The target was an NFACT RNA-binding domain-containing protein from Acidobacteriota.

Target sequence: MKQTDYHIFRVGDWEVVVGKTALANDQLSIKTGKPKDFWFHIAGMPGSHVIARHPEHPDSCPREIRRVAAGLAAYFSKARKGGTCTVHWTTCSQVKKRPGAPAGQVVLKKFDVMKVKPLDPQALED

Starting nanobody, numbered sequentially along the chain: QVQLQESGGGLVQAGGSLRLSCAASGNTFGTKQMGWYRQAPGKEREFVAAIYRSGFTLYADSVKGRFTISRDNAKNTVYLQMNSLKPEDTAVYYCASLSNGYWGQGTQVTVSS

A model of the two together, with the target as the first chain:
Amino acid sequence: MKQTDYHIFRVGDWEVVVGKTALANDQLSIKTGKPKDFWFHIAGMPGSHVIARHPEHPDSCPREIRRVAAGLAAYFSKARKGGTCTVHWTTCSQVKKRPGAPAGQVVLKKFDVMKVKPLDPQALED
Amino acid sequence: QVQLQESGGGLVQAGGSLRLSCAASGNTFGTKQMGWYRQAPGKEREFVAAIYRSGFTLYADSVKGRFTISRDNAKNTVYLQMNSLKPEDTAVYYCASLSNGYWGQGTQVTVSS
């Protein structure tokens, strides 16, 4: 995974990764993301794919980590300057790419929704 | 190198309060995410709270509303104010700078019922 194609954030003991391009989103969601990694995307519009992962305990993503990842998904979308947005979240095991689909386009077998404001990534800078 | 030294642990009755301090030595304190983690006997270390250079904070679900993380960059110190303490909060509390991989030695907090 090329570092220049992704934003990477340390959020507590979790890692949150944001794809910068349609091809990076495909790589992240379909190749790099492990089945239990958590996946986030703005509802109903184009935006980055966002993965939250933990090297030791990926099975349960804490609420605060989900809020940050969803906030980044809203920020890296056309909803950036809006207020509260709806974000879809699921595990990578539920994210599928149909043969021949355009880069960045996936289908979700199952997902949940959450409402968040866009989170400016500058808040998470070291 | 950065060294982290926790203090302020002790024995306290349920419902009580305690403030932990973490003094950092070295030149990189003000530019790094700082956090608190804890480890109870027989359990794995778990995330408690984090604070970023920007002042943005995160809390574990189990402590949100009861614990407050803060920082004083002039003193190179991070604090954890723990209110409404419960026996389940009993643990060794560790200060950490995860971007640098530095951990303190820990301070014991024991909450009696």

All structures and binding effects here were computed, and none has been tested experimentally.

Scoring Y52R, in the nanobody's CDR2, suggested much poorer predicted binding than the starting design. The tyrosine had hydrogen bonded to the backbone of target R10 and rested against target L124. The mutant could not be placed reliably, so any explanation is tentative, but a flexible, charged arginine was probably a poor substitute for a ring beside that leucine.

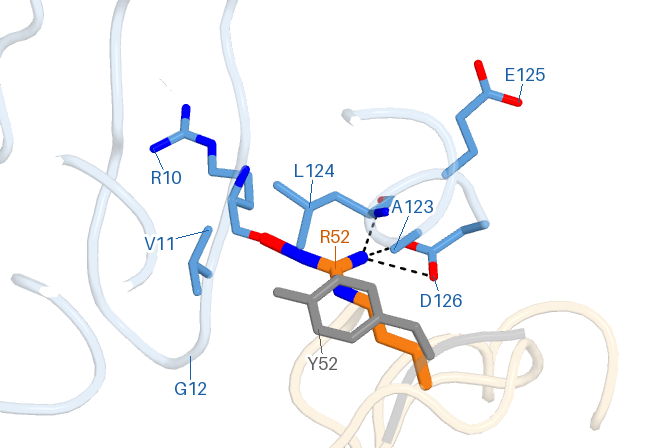
Y52R near target R10, V11 and L124, with the old side chain in gray, the new one in orange and target residues in blue. The close-ups each come from a single predicted structure, whose polar contacts are dashed; the text counts only contacts that most of the models share.

The Q33D mutant, in CDR1, showed sharply reduced predicted binding. Q33 had hydrogen bonded to the backbone of target R10 and G12, while its own backbone bonded to target D126. No trustworthy pose emerged for the mutant. Aspartate is shorter and lacks glutamine's donor group, so it may have been unable to make the same backbone bonds.

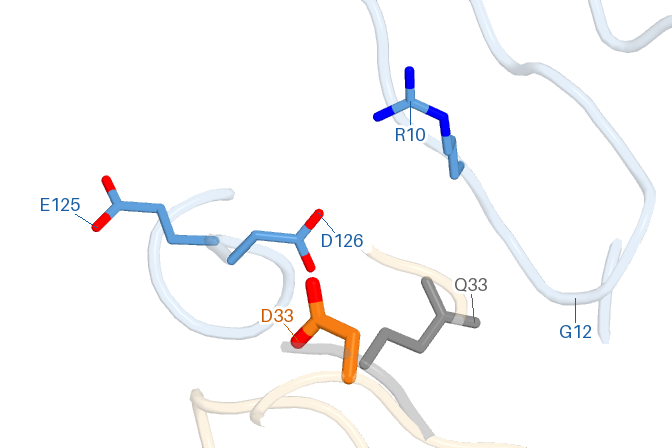
Q33D laid onto the earlier design's pose, with target R10, G12, E125 and D126.

When F56R was modeled in CDR2, the complex was destabilized. The phenylalanine had covered a nonpolar patch formed by target V68, L119, A123 and L124, and arginine kept only the L119 contact. Bringing a positive charge onto this greasy surface may have been the problem.

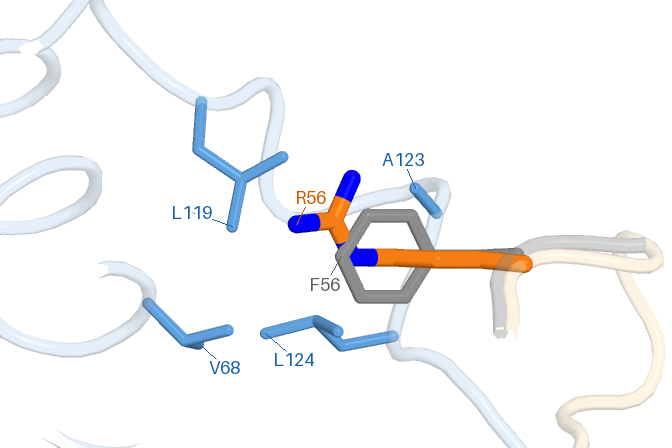
F56R with target V68, L119, A123 and L124.

With L58T, also in CDR2, predicted recognition of the target was poorer than in the current lead, still the starting design. Leucine had sat against target V11, whereas threonine only grazed V11, E64 and V68. Binder Y37 gained a hydrogen bond to target D13, but the backbone of binder Y59 lost its bond to target E64. Threonine was probably too short to fill the space.

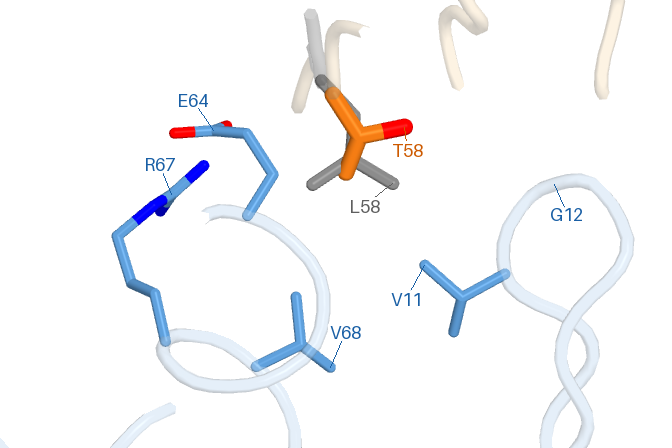
L58T with target V11, E64 and V68.

F56Q neither raised nor lowered the predicted affinity appreciably, and it was not kept. Glutamine just brushed target A123 and L124, while binder F47 picked up a contact with target I65. Since most of the ring's packing could go at little cost, the arginine's penalty more likely came from its charge or length.

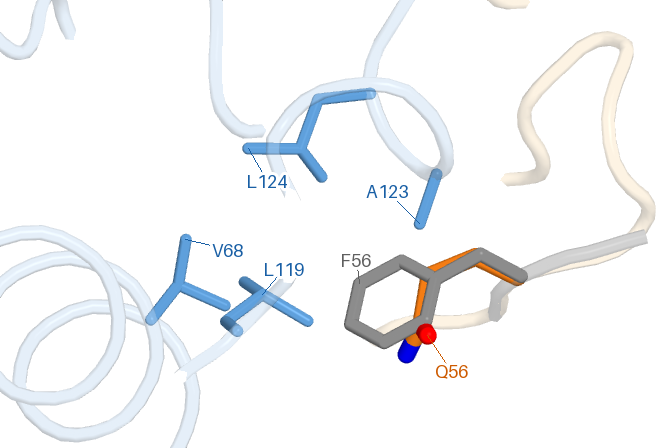
F56Q with target V68, L119, A123 and L124.

The computed effect of Q33K on affinity was detrimental. Lysine made only glancing contact with target R10 and D126, replacing glutamine's hydrogen bonds. The losses spread: binder Y52 no longer bonded to the R10 backbone, binder E44 lost its bond to target H57, and binder F47 left target G12. Neither charge had worked here, suggesting that the neutral amide, both donor and acceptor, suited the target's backbone.

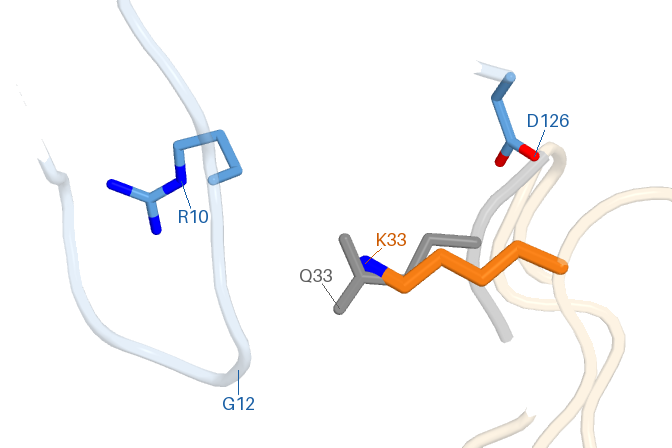
Q33K with target R10, G12 and D126.

Scoring S54D, in CDR2, pointed to far weaker predicted binding. Serine had tucked against target A123 and hydrogen bonded to its backbone. The mutant's placement was too uncertain to read contacts from, though a carboxylate could plausibly have been unwelcome near backbone oxygens and the target's acidic E125 and D126.

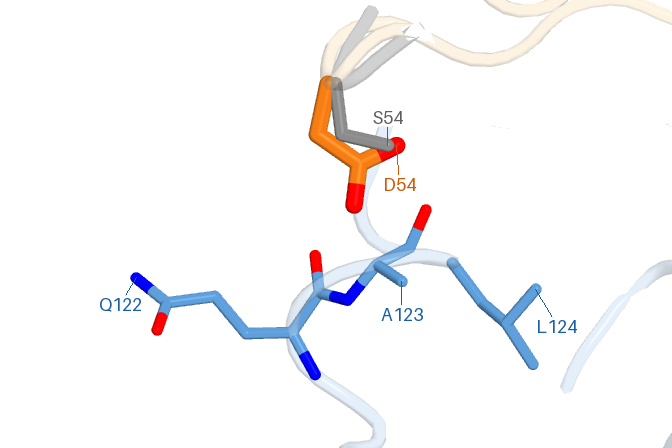
S54D laid onto the earlier design's pose, with target Q122, A123 and L124.

The Y52F mutant showed improved predicted binding and became the current lead. Removing the hydroxyl cost the hydrogen bond to the backbone of target R10, but the ring now lay against target V11 as well as L124. Elsewhere, binder Y37 gained a bond to target D13 and binder F47 lost contact with target G12. The site apparently valued nonpolar packing above that hydroxyl's bond.

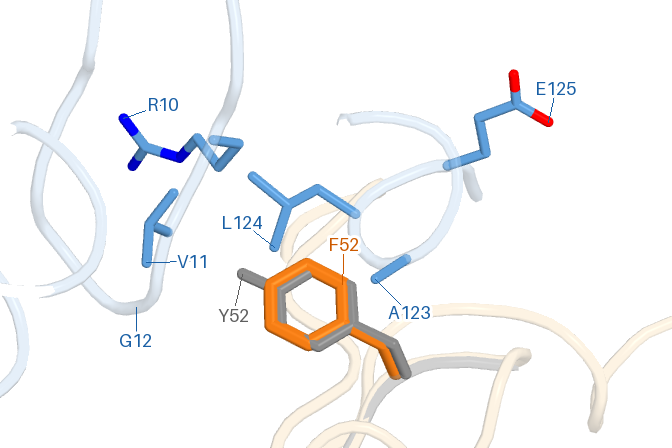
Y52F with target R10, V11 and L124.

When F29S was modeled on this new lead, the complex was essentially unaffected, and the mutation was left behind. Neither residue at this CDR1 position touched the target consistently. The salt bridge from binder R53 to target E125 disappeared without an evident penalty.

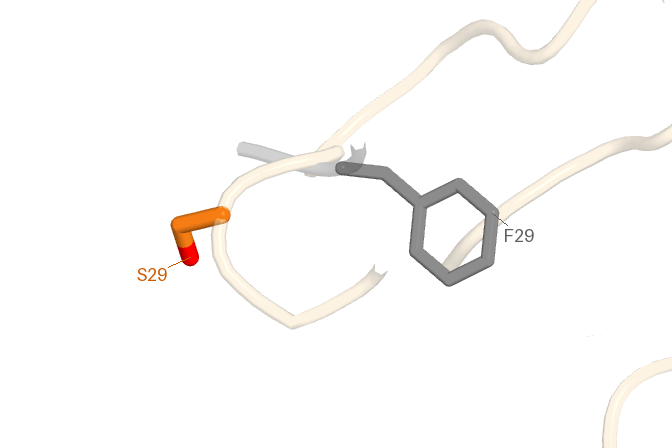
F29S, with the old binder laid onto the new pose and no target residue close enough to draw.

In the F52L mutant, predicted recognition was far poorer than in the current lead. Phenylalanine had bridged target V11 and L124, and with leucine the model found no dependable binding arrangement. Being hydrophobic was apparently not enough, and the ring's reach and flat shape probably mattered.

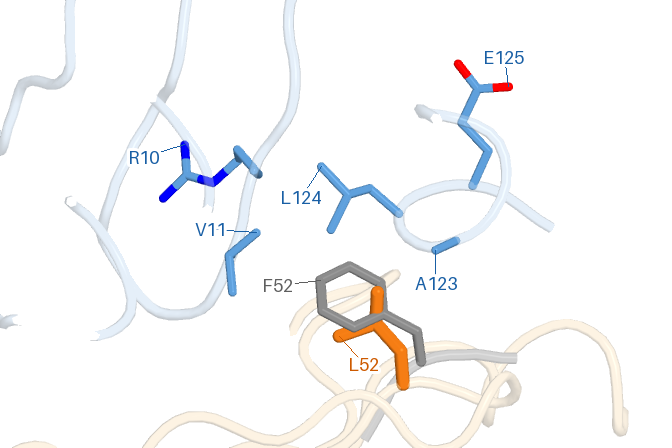
F52L with target R10, V11 and L124.

S54N lowered the predicted affinity greatly. Asparagine still touched target A123 but did not reproduce serine's hydrogen bond. Binder L58 shifted from target V11 to V68, and the bonds from binder Y59 to target E64 and binder E44 to target H57 vanished, although binder Y37 gained one to the backbone of target D13. Like aspartate, this larger polar group seemed to fit badly, even without a charge.

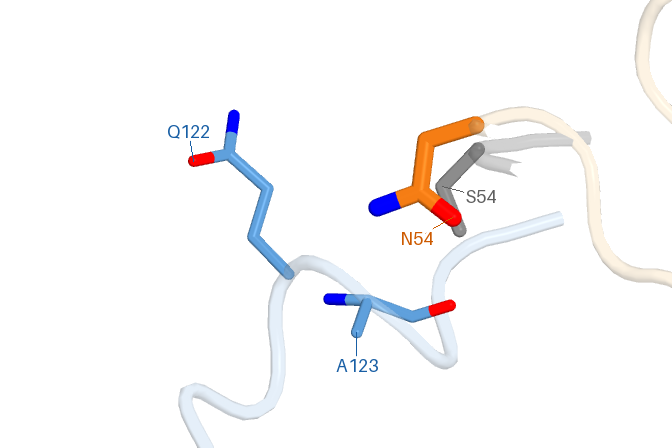
S54N with target Q122 and A123.

The computed effect of L98I, in CDR3, was beneficial, and it joined Y52F in the current lead. Leucine had only skimmed target R10 and G12, while isoleucine settled against G12. Binder F47 also regained G12, and binder D61 formed a hydrogen bond to the backbone of target R63. Glycine leaves its backbone exposed, and isoleucine's shape may have fitted that surface more closely.

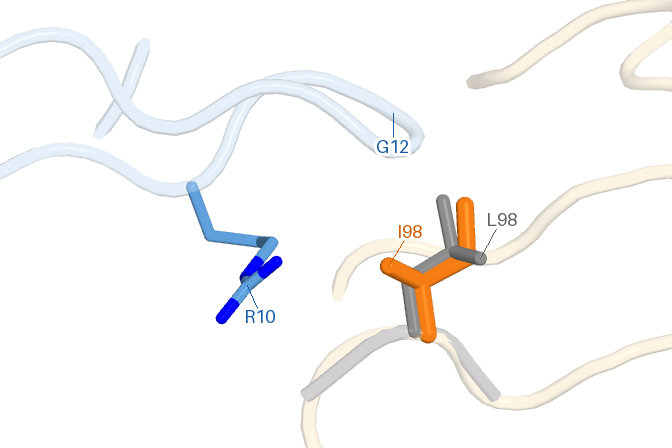
L98I with target R10 and G12.

Scoring F52V against the updated lead suggested a large drop in predicted binding. Valine lost the ring's contact with target V11 and hardly reached A123 and L124. Binder L58 gained target I65, but binder F56 came away from target L119 and A123, and binder Y59 lost its bond to target E64. This strengthened the inference that the ring supported the surrounding interface.

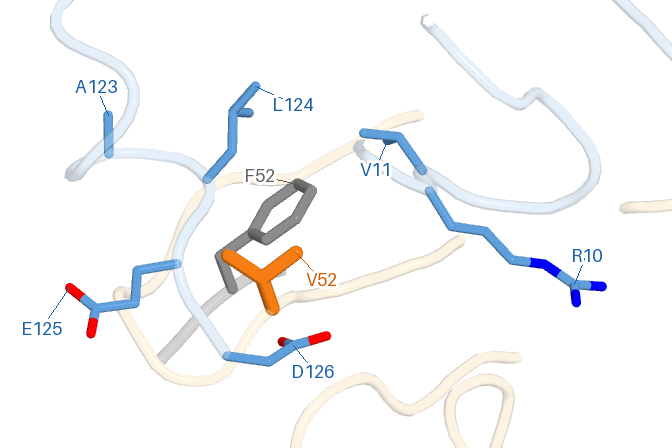
F52V with target V11, A123 and L124.

The I98V mutant showed reduced predicted binding. Valine contacted target G12 just as isoleucine had, so the contacts did not explain the difference. With leucine also inferior, the position may have needed both branching near the backbone and isoleucine's extra carbon.

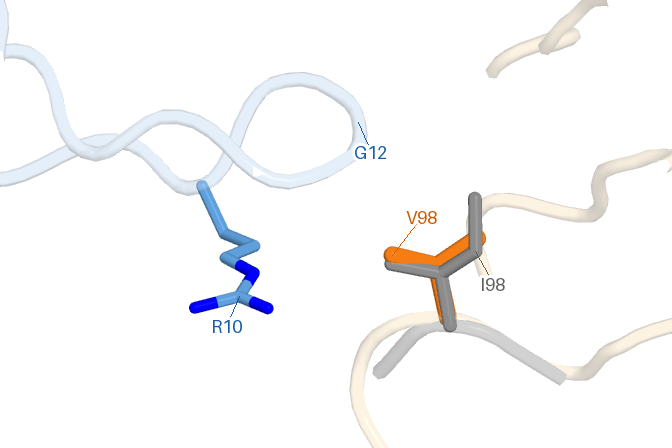
I98V with target R10 and G12.

When the reversion F52Y was modeled, the complex was destabilized relative to the current lead. Tyrosine recovered its hydrogen bond to the backbone of target R10 and kept L124, but gave up V11, and binder L58 lost contact with target E64. The preference for phenylalanine therefore held with I98 present too.

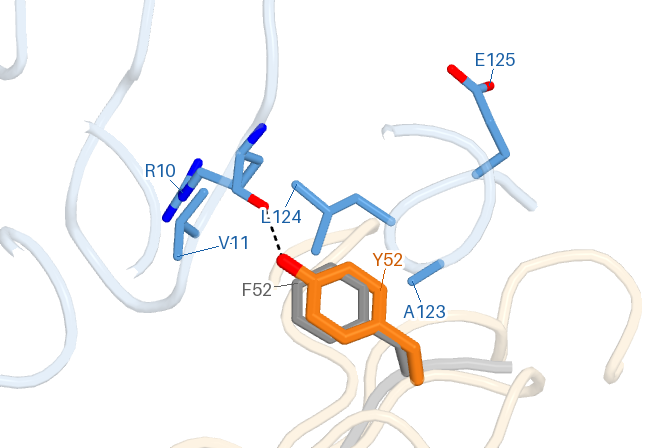
F52Y with target R10, V11 and L124.

With S54I, predicted recognition was poorer than in the current lead. Isoleucine stayed against target A123 but had no hydroxyl to bond to its backbone, and the bond from binder D61 to target R63 was also lost. Its branched bulk may have been awkward so close to A123.

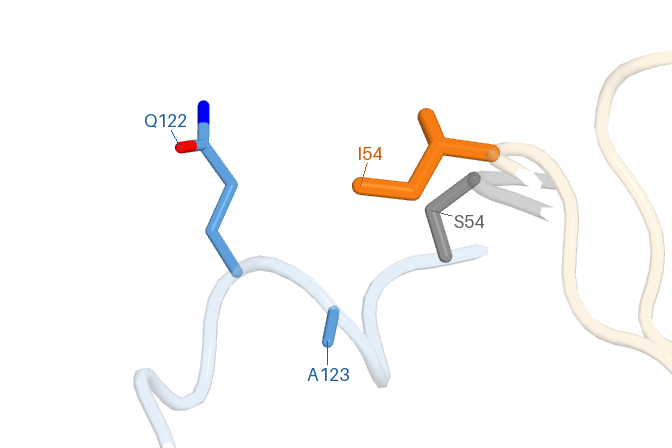
S54I with target Q122 and A123.

L58H lowered the predicted affinity sharply. Histidine kept leucine's contacts with target V11 and E64 and added I65, so the contacts alone did not account for the drop. Taken with the threonine result, it suggested that polar groups were poorly tolerated beside V11.

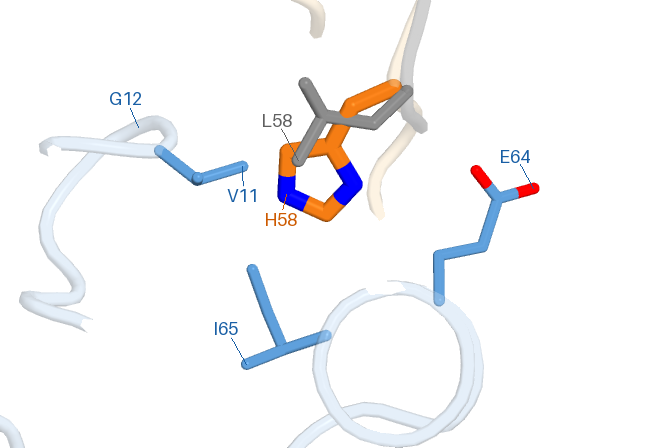
L58H with target V11, E64 and I65.

For S54L, essentially no effect on affinity was predicted, and the lead kept its serine. Leucine traded the contact and hydrogen bond with target A123 for packing against target Q122, and binder D61 again lost its bond to target R63. Serine's bond was thus not indispensable. Leucine may have compensated by reaching a surface that asparagine and isoleucine did not.

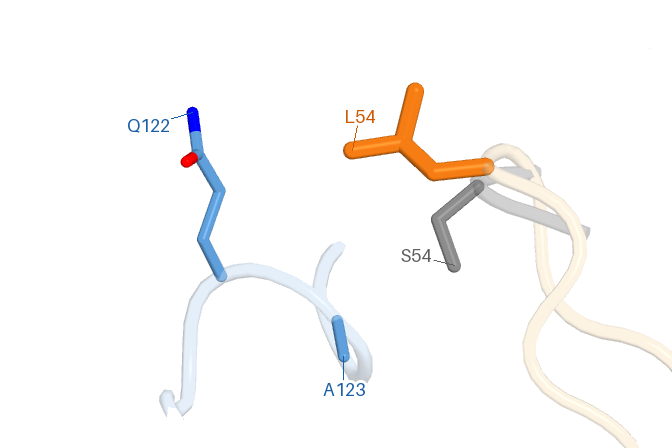
S54L with target Q122 and A123.

The best design overall carried Y52F and L98I. It was predicted to bind far better than the starting nanobody, with a confidently modeled interface.

Final sequence: QVQLQESGGGLVQAGGSLRLSCAASGNTFGTKQMGWYRQAPGKEREFVAAIFRSGFTLYADSVKGRFTISRDNAKNTVYLQMNSLKPEDTAVYYCASISNGYWGQGTQVTVSS

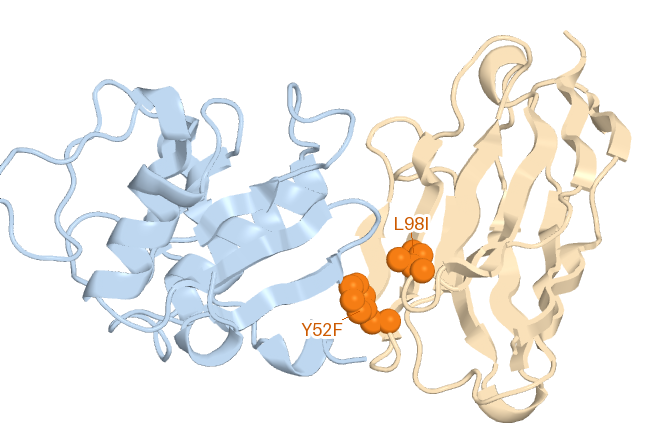
The whole final complex, with the target in pale blue, the binder in pale orange and the side chains that differ from the start as orange spheres.

The predictions favored a binder that gripped the target's R10 to D13 stretch together with A123 to D126. On the binder, that meant phenylalanine at 52 spanning target V11 and L124, glutamine at 33 bonding to the backbone of target R10 and G12, isoleucine at 98 against target G12, and leucine at 58 beside target V11 and E64. Position 54 did best with a small hydroxyl bonding to target A123, though leucine did about as well. Position 56 accepted phenylalanine or neutral glutamine, and serine at 29 made little difference. Surrounding polar contacts, including binder K64 to target E64 and binder Y37 to target D13, were present in the final model but were never tested by mutating those residues.

The predictions argued against losing the ring at 52, introducing a charge at 33, 52, 54 or 56, placing asparagine or isoleucine at 54, making 58 polar, or shortening 98. Close, shape-matched packing appeared to matter more than simply adding a contact or a hydrogen bond.